# Substitutions in a minibinder against a Phycisphaerae response regulator

The target is a response regulator transcription factor from Phycisphaerae.

Target sequence: MDAMKILVAEDEVEFRQTLGVFLSKHGYCPICVEDGYQALDFAIRERPDLLLLDVHMPAGDGFGVHERVVKHPELTAKPVIFMTHDPSPEVERIAEEHGAIALMHKPFDLVDLLAKIKSALDHGVAEAA

Starting binder sequence: RRRRRRRRRRRRRRRRRRRRRRLRRYILRQLKQLFELFGTNIDDVLESQGIDPDEYYSDDPKKQKKLFRRLLRDLRRRLRRSQ

Folding the sequences together gives this model.
Amino acid sequence: MDAMKILVAEDEVEFRQTLGVFLSKHGYCPICVEDGYQALDFAIRERPDLLLLDVHMPAGDGFGVHERVVKHPELTAKPVIFMTHDPSPEVERIAEEHGAIALMHKPFDLVDLLAKIKSALDHGVAEAA
Amino acid sequence: RRRRRRRRRRRRRRRRRRRRRRLRRYILRQLKQLFELFGTNIDDVLESQGIDPDEYYSDDPKKQKKLFRRLLRDLRRRLRRSQ
């Protein structure tokens, strides 16, 4: 069986690479990109099972990326998790409007992220409740 | 007028610097946990690479960036071996 693909859009190199190793170690296939244009391109090309998007990136924010992805038929049902360092209530409200599984406020524990990812992806497996 | 512009620029620099320091400390904590997932202690990795443990606790951004690249390279190697 092929590993589930997670699109990881994060502009900070070290954190992006840390996420990549972490997700790979836990059996996922991370597709790591550094900006919004790459995120959209690889979301279409790779058809990931989950989107992990930084809200604020150079060359396109995560909300804009997700909006464009939702308009694409094959990707409209995919869960999304947003990451942000912005504490503003506006970011919370927009994430809810996008139907996000979670909005992860940096700094967050990667174990908490993993729990959200597992919950989002397990509904298609034999142990779905 | 010139003093106001300097204060605003200095406040923005300090805020960005503090945010980057918090992110770096956070990443280091996560890297330590990752090495534990591979069954190894980060201190042993630092020693094997000749990295002074005092560099591990340094707040110098340049030293931390070099440290992170080396640790991530080691983790990626361990990951490839485990696949």

Every structure and every effect on binding described here is a model's prediction, not a measurement.

## Round 1: Gln30Leu, Leu34Ile, Leu79Tyr

The binder takes leucine in place of Gln30, isoleucine in place of Leu34 and tyrosine in place of Leu79, and ranks far worse than its parent, the starting design.

On helix 1, Leu30 keeps the contact with target Leu110 and adds Phe15 and Thr18, while Ile34 holds target Phe22 but loses Val21. On helix 4, Tyr79 lies against target Ser24 and Lys25, as leucine does. Binder Leu72 also leaves target Glu14, and binder Arg76 loses its hydrogen bond to target Gln17. The helices may sit less well, though no single substitution can be blamed. The parent stays.

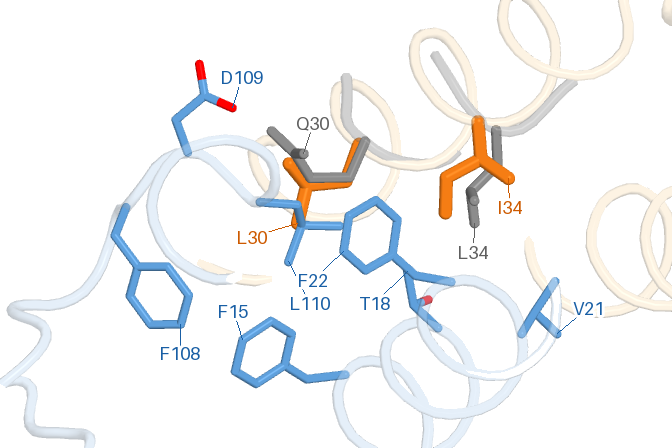
Leucine in place of Gln30 and isoleucine in place of Leu34 near target Phe15, Val21, Phe22 and Leu110, with old side chains gray, new ones orange and target residues blue. Here and below, any dashes link polar atoms that lie close in one sampled model; the description keeps to bonds found in a majority of the models.

## Round 2: Leu31Val, Lys65Glu, Leu79Lys

With valine in place of Leu31, glutamate in place of Lys65 and lysine in place of Leu79, predicted affinity falls sharply, and the parent is kept.

The model cannot place this variant reliably. In the parent, Leu31 grazes target Thr18, Lys65 rests on target Glu14, and Leu79 meets target Ser24 and Lys25. The new residues at 65 and 79 would each face a like charge, a plausible source of the loss.

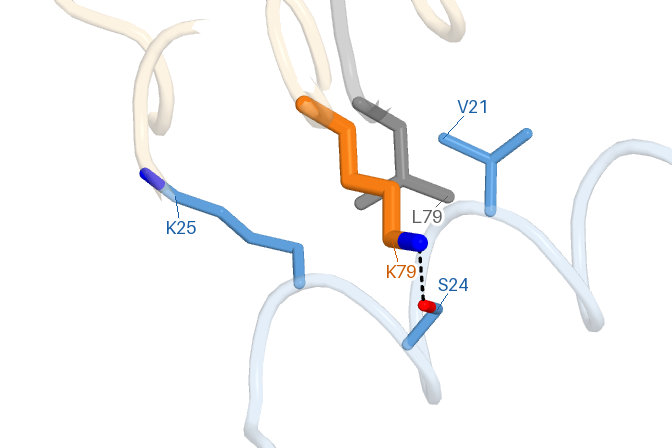
Lysine in place of Leu79, beside target Val21, Ser24 and Lys25.

## Round 3: Leu75Phe

Phenylalanine in place of Leu75 gives a large predicted loss and is dropped.

The parent's leucine, on helix 4, only brushes target Val21, and the variant has no dependable binding geometry. Perhaps the ring is too bulky for the space between the binder's helices and the target. Light contact evidently need not mean spare room.

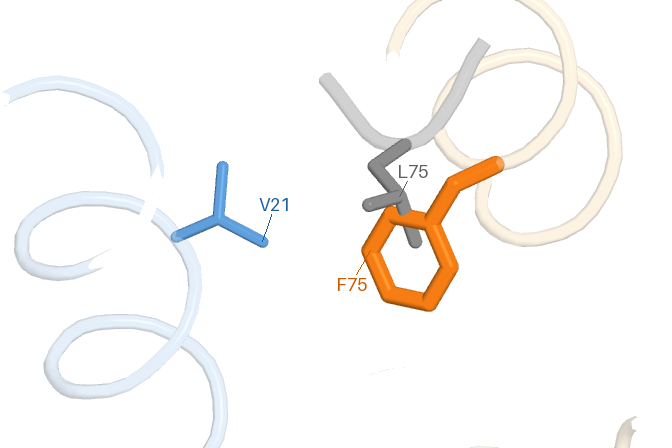
Phenylalanine in place of Leu75, beside target Val21.

## Round 4: Gln30Met, Leu34Glu, Phe68Tyr

This variant carries methionine in place of Gln30, glutamate in place of Leu34 and tyrosine in place of Phe68. By the model it is much less likely to bind, so the parent stands.

Its placement is uncertain. In the parent, Gln30 touches target Leu110, Phe68 touches target Glu14, and Leu34 covers target Val21 and Phe22. Burying a carboxylate on that nonpolar pair would be costly, which makes Glu34 a reasonable suspect.

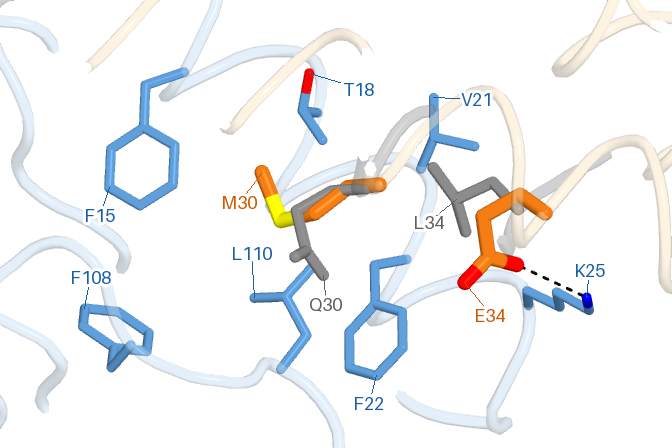
Glutamate in place of Leu34 and methionine in place of Gln30, near target Phe15, Val21, Phe22 and Leu110.

## Round 5: Leu23Val, Leu31Tyr, Leu37Lys

Valine in place of Leu23, tyrosine in place of Leu31 and lysine in place of Leu37 together rank far worse, and none is kept.

No convincing complex emerges. The parent's Leu23 contacts target Glu12, and its Leu37 lies against target Phe22, Lys25 and His26. A lysine there might repel target Lys25, while a tyrosine at 31 might crowd target Thr18.

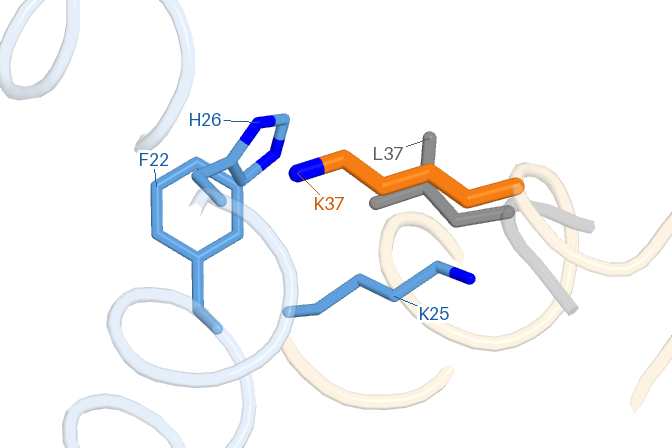
Lysine in place of Leu37, overlaid on the parent's pose, with target Phe22, Lys25 and His26.

## Round 6: Leu23Gln, Leu34Phe, Arg76Met

The binder receives glutamine in place of Leu23, phenylalanine in place of Leu34 and methionine in place of Arg76. Predicted affinity drops steeply, leaving the parent unchanged.

The new contacts are too uncertain to read. Methionine cannot reproduce arginine's hydrogen bond to target Gln17, and phenylalanine may fit target Val21 and Phe22 less well than leucine. The effect of glutamine near target Glu12 cannot be separated from these.

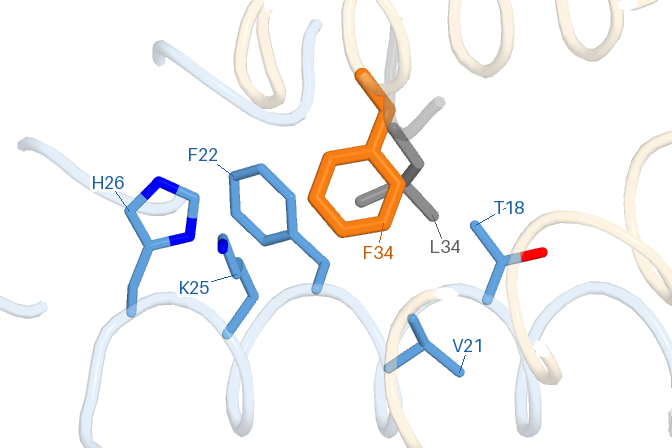
Phenylalanine in place of Leu34, near target Thr18, Val21 and Phe22.

## Round 7: Arg19Ser, Lys65Arg, Leu72Ile

With serine in place of Arg19, arginine in place of Lys65 and isoleucine in place of Leu72, the design ranks about the same and does not replace the parent.

Ser19 gives up both packing and a hydrogen bond with target His85. Arg65 still meets target Glu14, and Ile72 still meets target Glu14 and Gln17. Binder Leu31 settles onto target Thr18, while the hydrogen bond from binder Arg76 to target Gln17 disappears. Neither bond seems essential, perhaps because water can satisfy these polar groups.

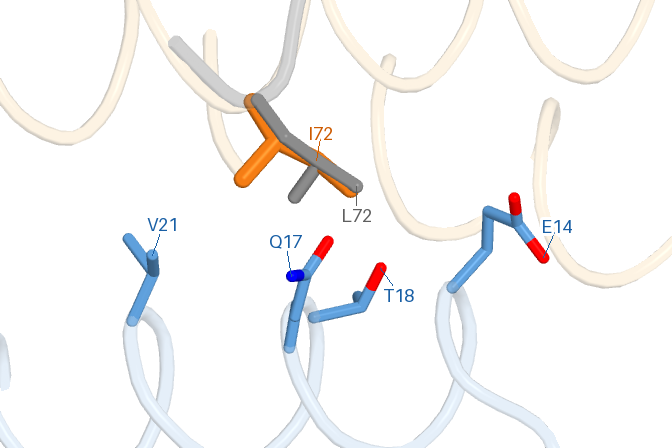
Isoleucine in place of Leu72, near target Glu14, Gln17, Thr18 and Val21.

## Round 8: Asp44Glu

Glutamate in place of Asp44 leaves predicted affinity essentially level, and the parent is retained.

This position is on helix 2, where neither side chain makes lasting contact with the target. Keeping the charge at such a site would be expected to matter little.

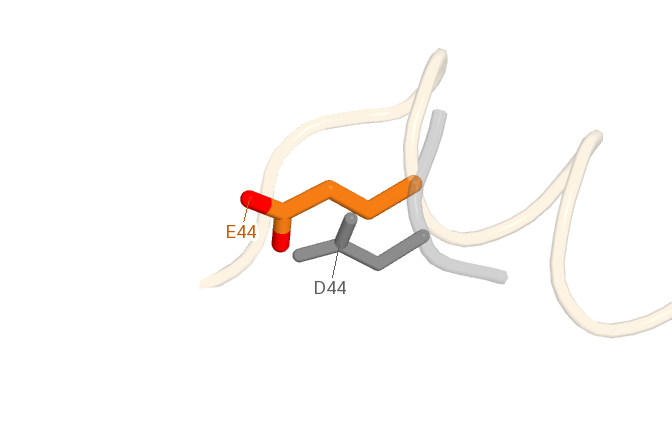
Glutamate in place of Asp44, with no target residue near enough to show.

## Round 9: Ile27Arg, Phe38Leu, Arg76Met

Arginine in place of Ile27, leucine in place of Phe38 and methionine in place of Arg76 bring a large predicted loss and are discarded.

The model is unsure how this binder would dock. The parent's Ile27 sits against target Glu14 and Phe15, where a long, charged arginine may pack poorly despite the nearby acid. The variant also removes the ring lying along target Lys25 and the hydrogen bond donor for target Gln17.

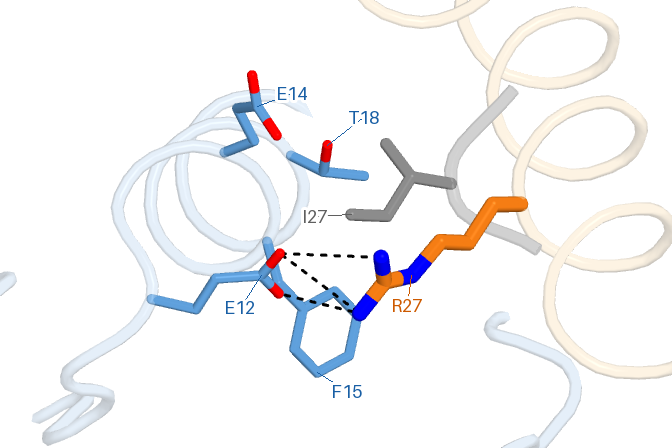
Arginine in place of Ile27, among target Glu12, Glu14, Phe15 and Thr18.

## Round 10: Phe38Asn, Lys65Tyr, Leu79Val

Here the binder has asparagine in place of Phe38, tyrosine in place of Lys65 and valine in place of Leu79. It ranks far below the parent, which carries on.

No trustworthy arrangement is predicted. In the parent, Phe38 and Leu79 both contact target Lys25, and smaller residues may leave that lysine's hydrocarbon stem uncovered. Tyr65 also removes a positive charge beside target Glu14.

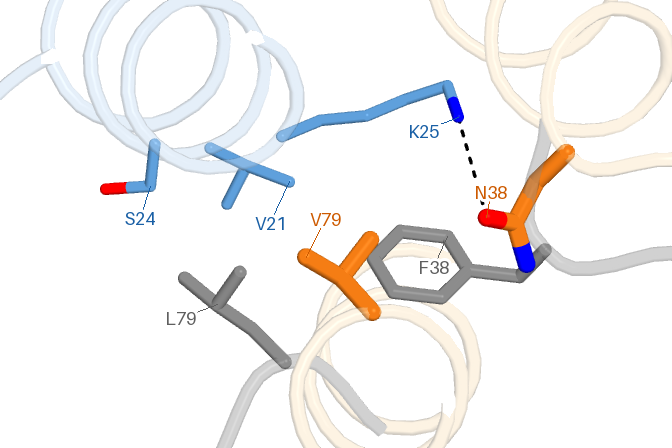
Valine in place of Leu79 and asparagine in place of Phe38, near target Val21, Ser24 and Lys25.

## Round 11: Tyr26Met, Gln30Val, Leu34Arg

Methionine in place of Tyr26, valine in place of Gln30 and arginine in place of Leu34 make binding much less likely by the model. The parent remains.

Only the parent's contacts are reliable here. Its Tyr26 nestles against target Phe15, Pro107 and Phe108 and hydrogen bonds to the Phe108 backbone. Losing that ring could hurt, as could placing a charge on target Val21 and Phe22, or putting valine, a weak helix former, beside target Leu110.

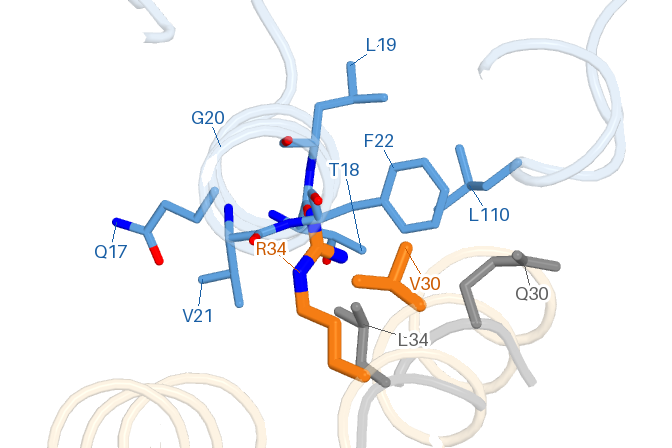
Arginine in place of Leu34 and valine in place of Gln30, overlaid on the parent's pose, near target Thr18, Val21, Phe22 and Leu110.

## Round 12: Leu23Met

Methionine in place of Leu23 ranks better, and this design becomes the parent.

The contact made by this helix 1 position shifts from target Glu12 to Phe15. Methionine is flexible and its sulfur interacts well with aromatic rings, so the predicted gain probably comes from reaching a more suitable partner.

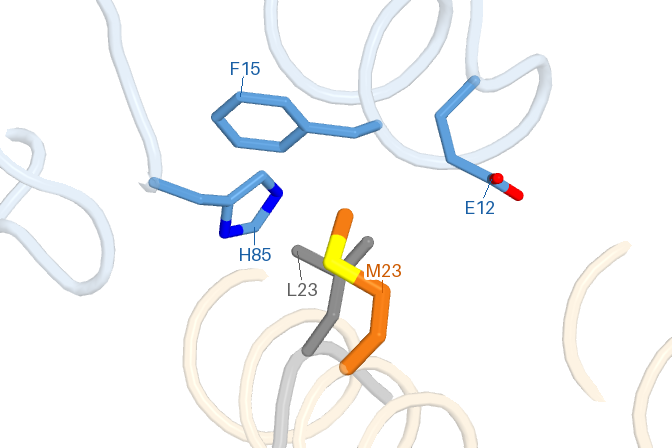
Methionine in place of Leu23, near target Glu12, Phe15 and His85.

## Round 13: Tyr26Trp, Leu37Glu, Leu72Ile

With tryptophan in place of Tyr26, glutamate in place of Leu37 and isoleucine in place of Leu72, predicted affinity rises. All three pass into the new parent.

In the outgoing parent, Tyr26 touches target Phe15 and Pro107. The broader Trp26 extends to target Lys106 and Phe108 as well, and hydrogen bonds to the Phe108 backbone. Position 37 trades packing against target Phe22 for a hydrogen bond to His26.

Ile72 keeps target Gln17 but loses Glu14 and Thr18, and binder Arg76 no longer hydrogen bonds to target Gln17. Tryptophan is an appealing explanation for the net gain, but it is not tested alone.

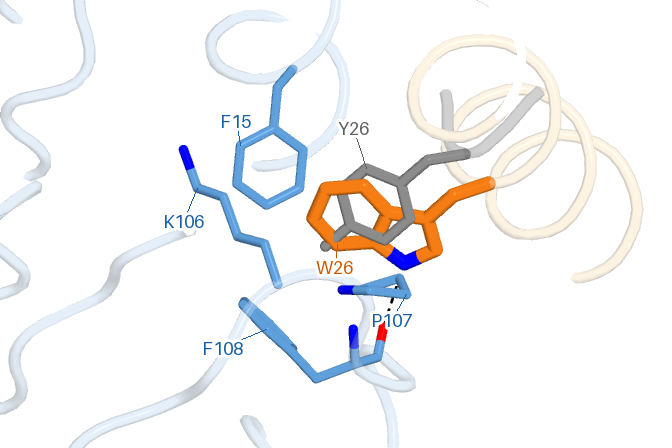
Tryptophan in place of Tyr26, with target Phe15, Lys106, Pro107 and Phe108.

## Round 14: Arg19Met, Gln30Glu, Phe68Asp

The substitutions are methionine in place of Arg19, glutamate in place of Gln30 and aspartate in place of Phe68. The predicted loss is large, and the parent is kept.

Met19 nearly loses touch with target His85. Glu30 preserves glutamine's packing against target Leu110 and the hydrogen bond to its backbone, but brings a negative charge close to target Asp109. Asp68 leaves target Gln17 and sits against another acid, Glu14. Repulsion may thus outweigh the new salt bridges from binder Lys65 and Arg69 to target Glu14.

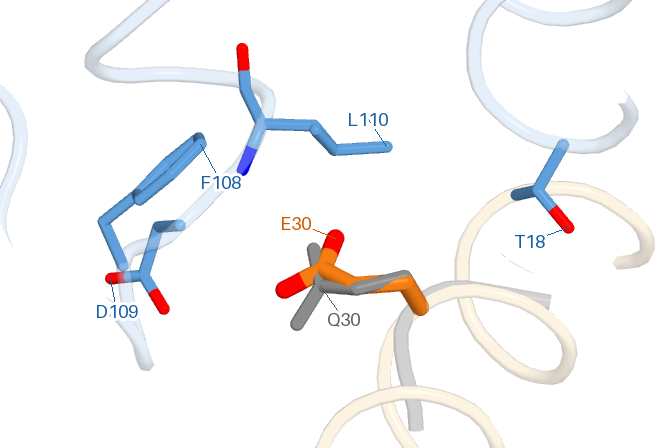
Glutamate in place of Gln30, near target Phe108, Asp109 and Leu110.

## Round 15: Trp26Phe, Ile27Ser, Gln30Met

A binder with phenylalanine in place of Trp26, serine in place of Ile27 and methionine in place of Gln30 ranks worse and is set aside.

Phe26 keeps tryptophan's packing partners but has no donor for the backbone of target Phe108. Ser27 hardly reaches target Glu14 and Phe15. Met30 adds packing with target Phe15 and Phe108 but forfeits the bond to the Leu110 backbone, and binder Leu31 leaves target Thr18. Binder Gln33 gains a hydrogen bond to target Asp109, and binder Glu37 gains contact with target Phe22 and Lys25, apparently too little to compensate.

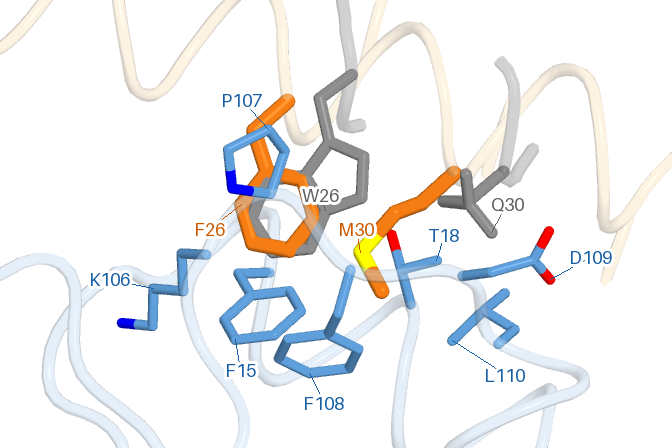
Phenylalanine in place of Trp26 and methionine in place of Gln30, near target Phe15, Pro107, Phe108 and Leu110.

## Round 16: Arg10Gly, Thr40Ala, Phe68Leu

Glycine in place of Arg10, alanine in place of Thr40 and leucine in place of Phe68 yield a predicted gain, and the variant takes over as parent.

Positions 10, on helix 1, and 40, in a loop, have no persistent target contact before or after. Leu68 keeps target Glu14 and releases Gln17. Binder Arg69 and Ile72 now also meet target Glu14, the arginine through a salt bridge. The smaller leucine may let helix 4 settle around this acid, though the other substitutions could contribute.

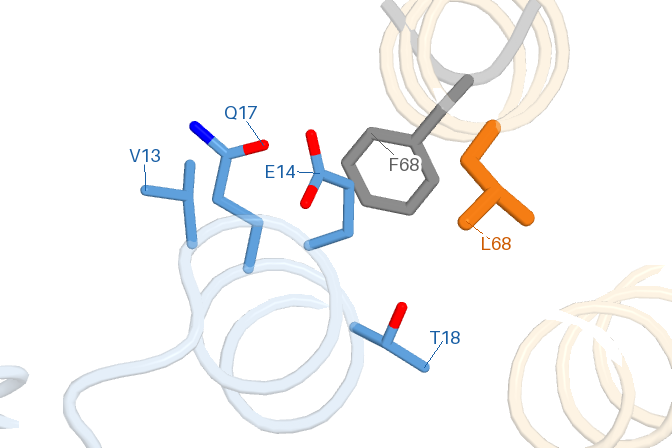
Leucine in place of Phe68, near target Val13, Glu14, Gln17 and Thr18.

## Round 17: Arg20Glu, Gln30Met, Ser48Arg

With glutamate in place of Arg20, methionine in place of Gln30 and arginine in place of Ser48, the ranking hardly moves, and the parent stays.

Positions 20 and 48 do not engage the target consistently. Met30 still touches target Leu110, exchanging the hydrogen bond to its backbone for contact with target Phe15, in what may be an even trade.

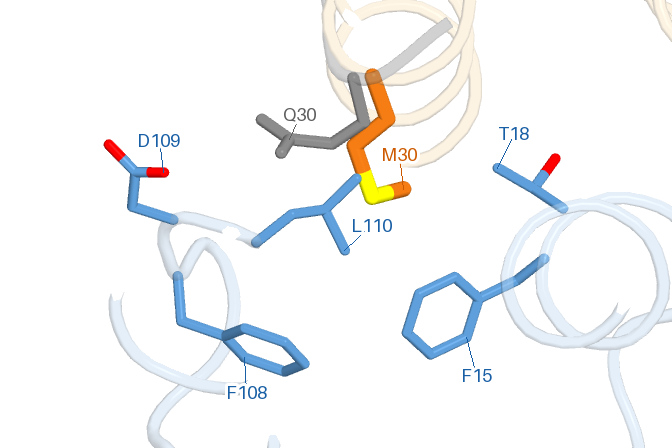
Methionine in place of Gln30, near target Phe15, Phe108 and Leu110.

## The resulting design

The best design is that of round 16, which ranks far better than the start and has a confidently predicted interface. It carries Gly10, Met23, Trp26, Glu37, Ala40, Leu68 and Ile72.

Final binder sequence: RRRRRRRRRGRRRRRRRRRRRRMRRWILRQLKQLFEEFGANIDDVLESQGIDPDEYYSDDPKKQKKLLRRLIRDLRRRLRRSQ

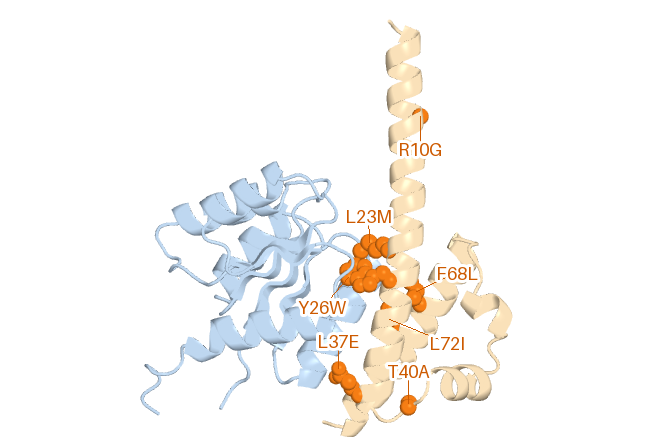
The whole final complex, with the target pale blue, the binder pale orange and side chains that differ from the start as orange spheres.

## What this target wants from a binder

On helix 1, the predictions favor nonpolar residues around target Phe15: methionine at 23, isoleucine at 27 and, at 26, a large aromatic residue able to hydrogen bond to the backbone of target Phe108. Of the gains, only that from Met23 is isolated. Glutamine or methionine appears acceptable at 30, beside target Leu110, and glutamate at 37 can pair with target His26. Binder Leu34 covers target Val21 and Phe22, and every variant replacing it ranks far worse, although each has other changes too.

On helix 4, the favored design surrounds target Glu14 with binder Leu68, Arg69 and Ile72. Binder Leu79 joins Phe38 of helix 1 against target Lys25. The hydrogen bonds from binder Arg19 and Arg76 seem dispensable.

The predictions argue against phenylalanine at 75. Less directly, they discourage charge at 27 or 34, smaller side chains at 27, 38 or 79, acids facing target Glu14 or Asp109, and lysines facing target Lys25.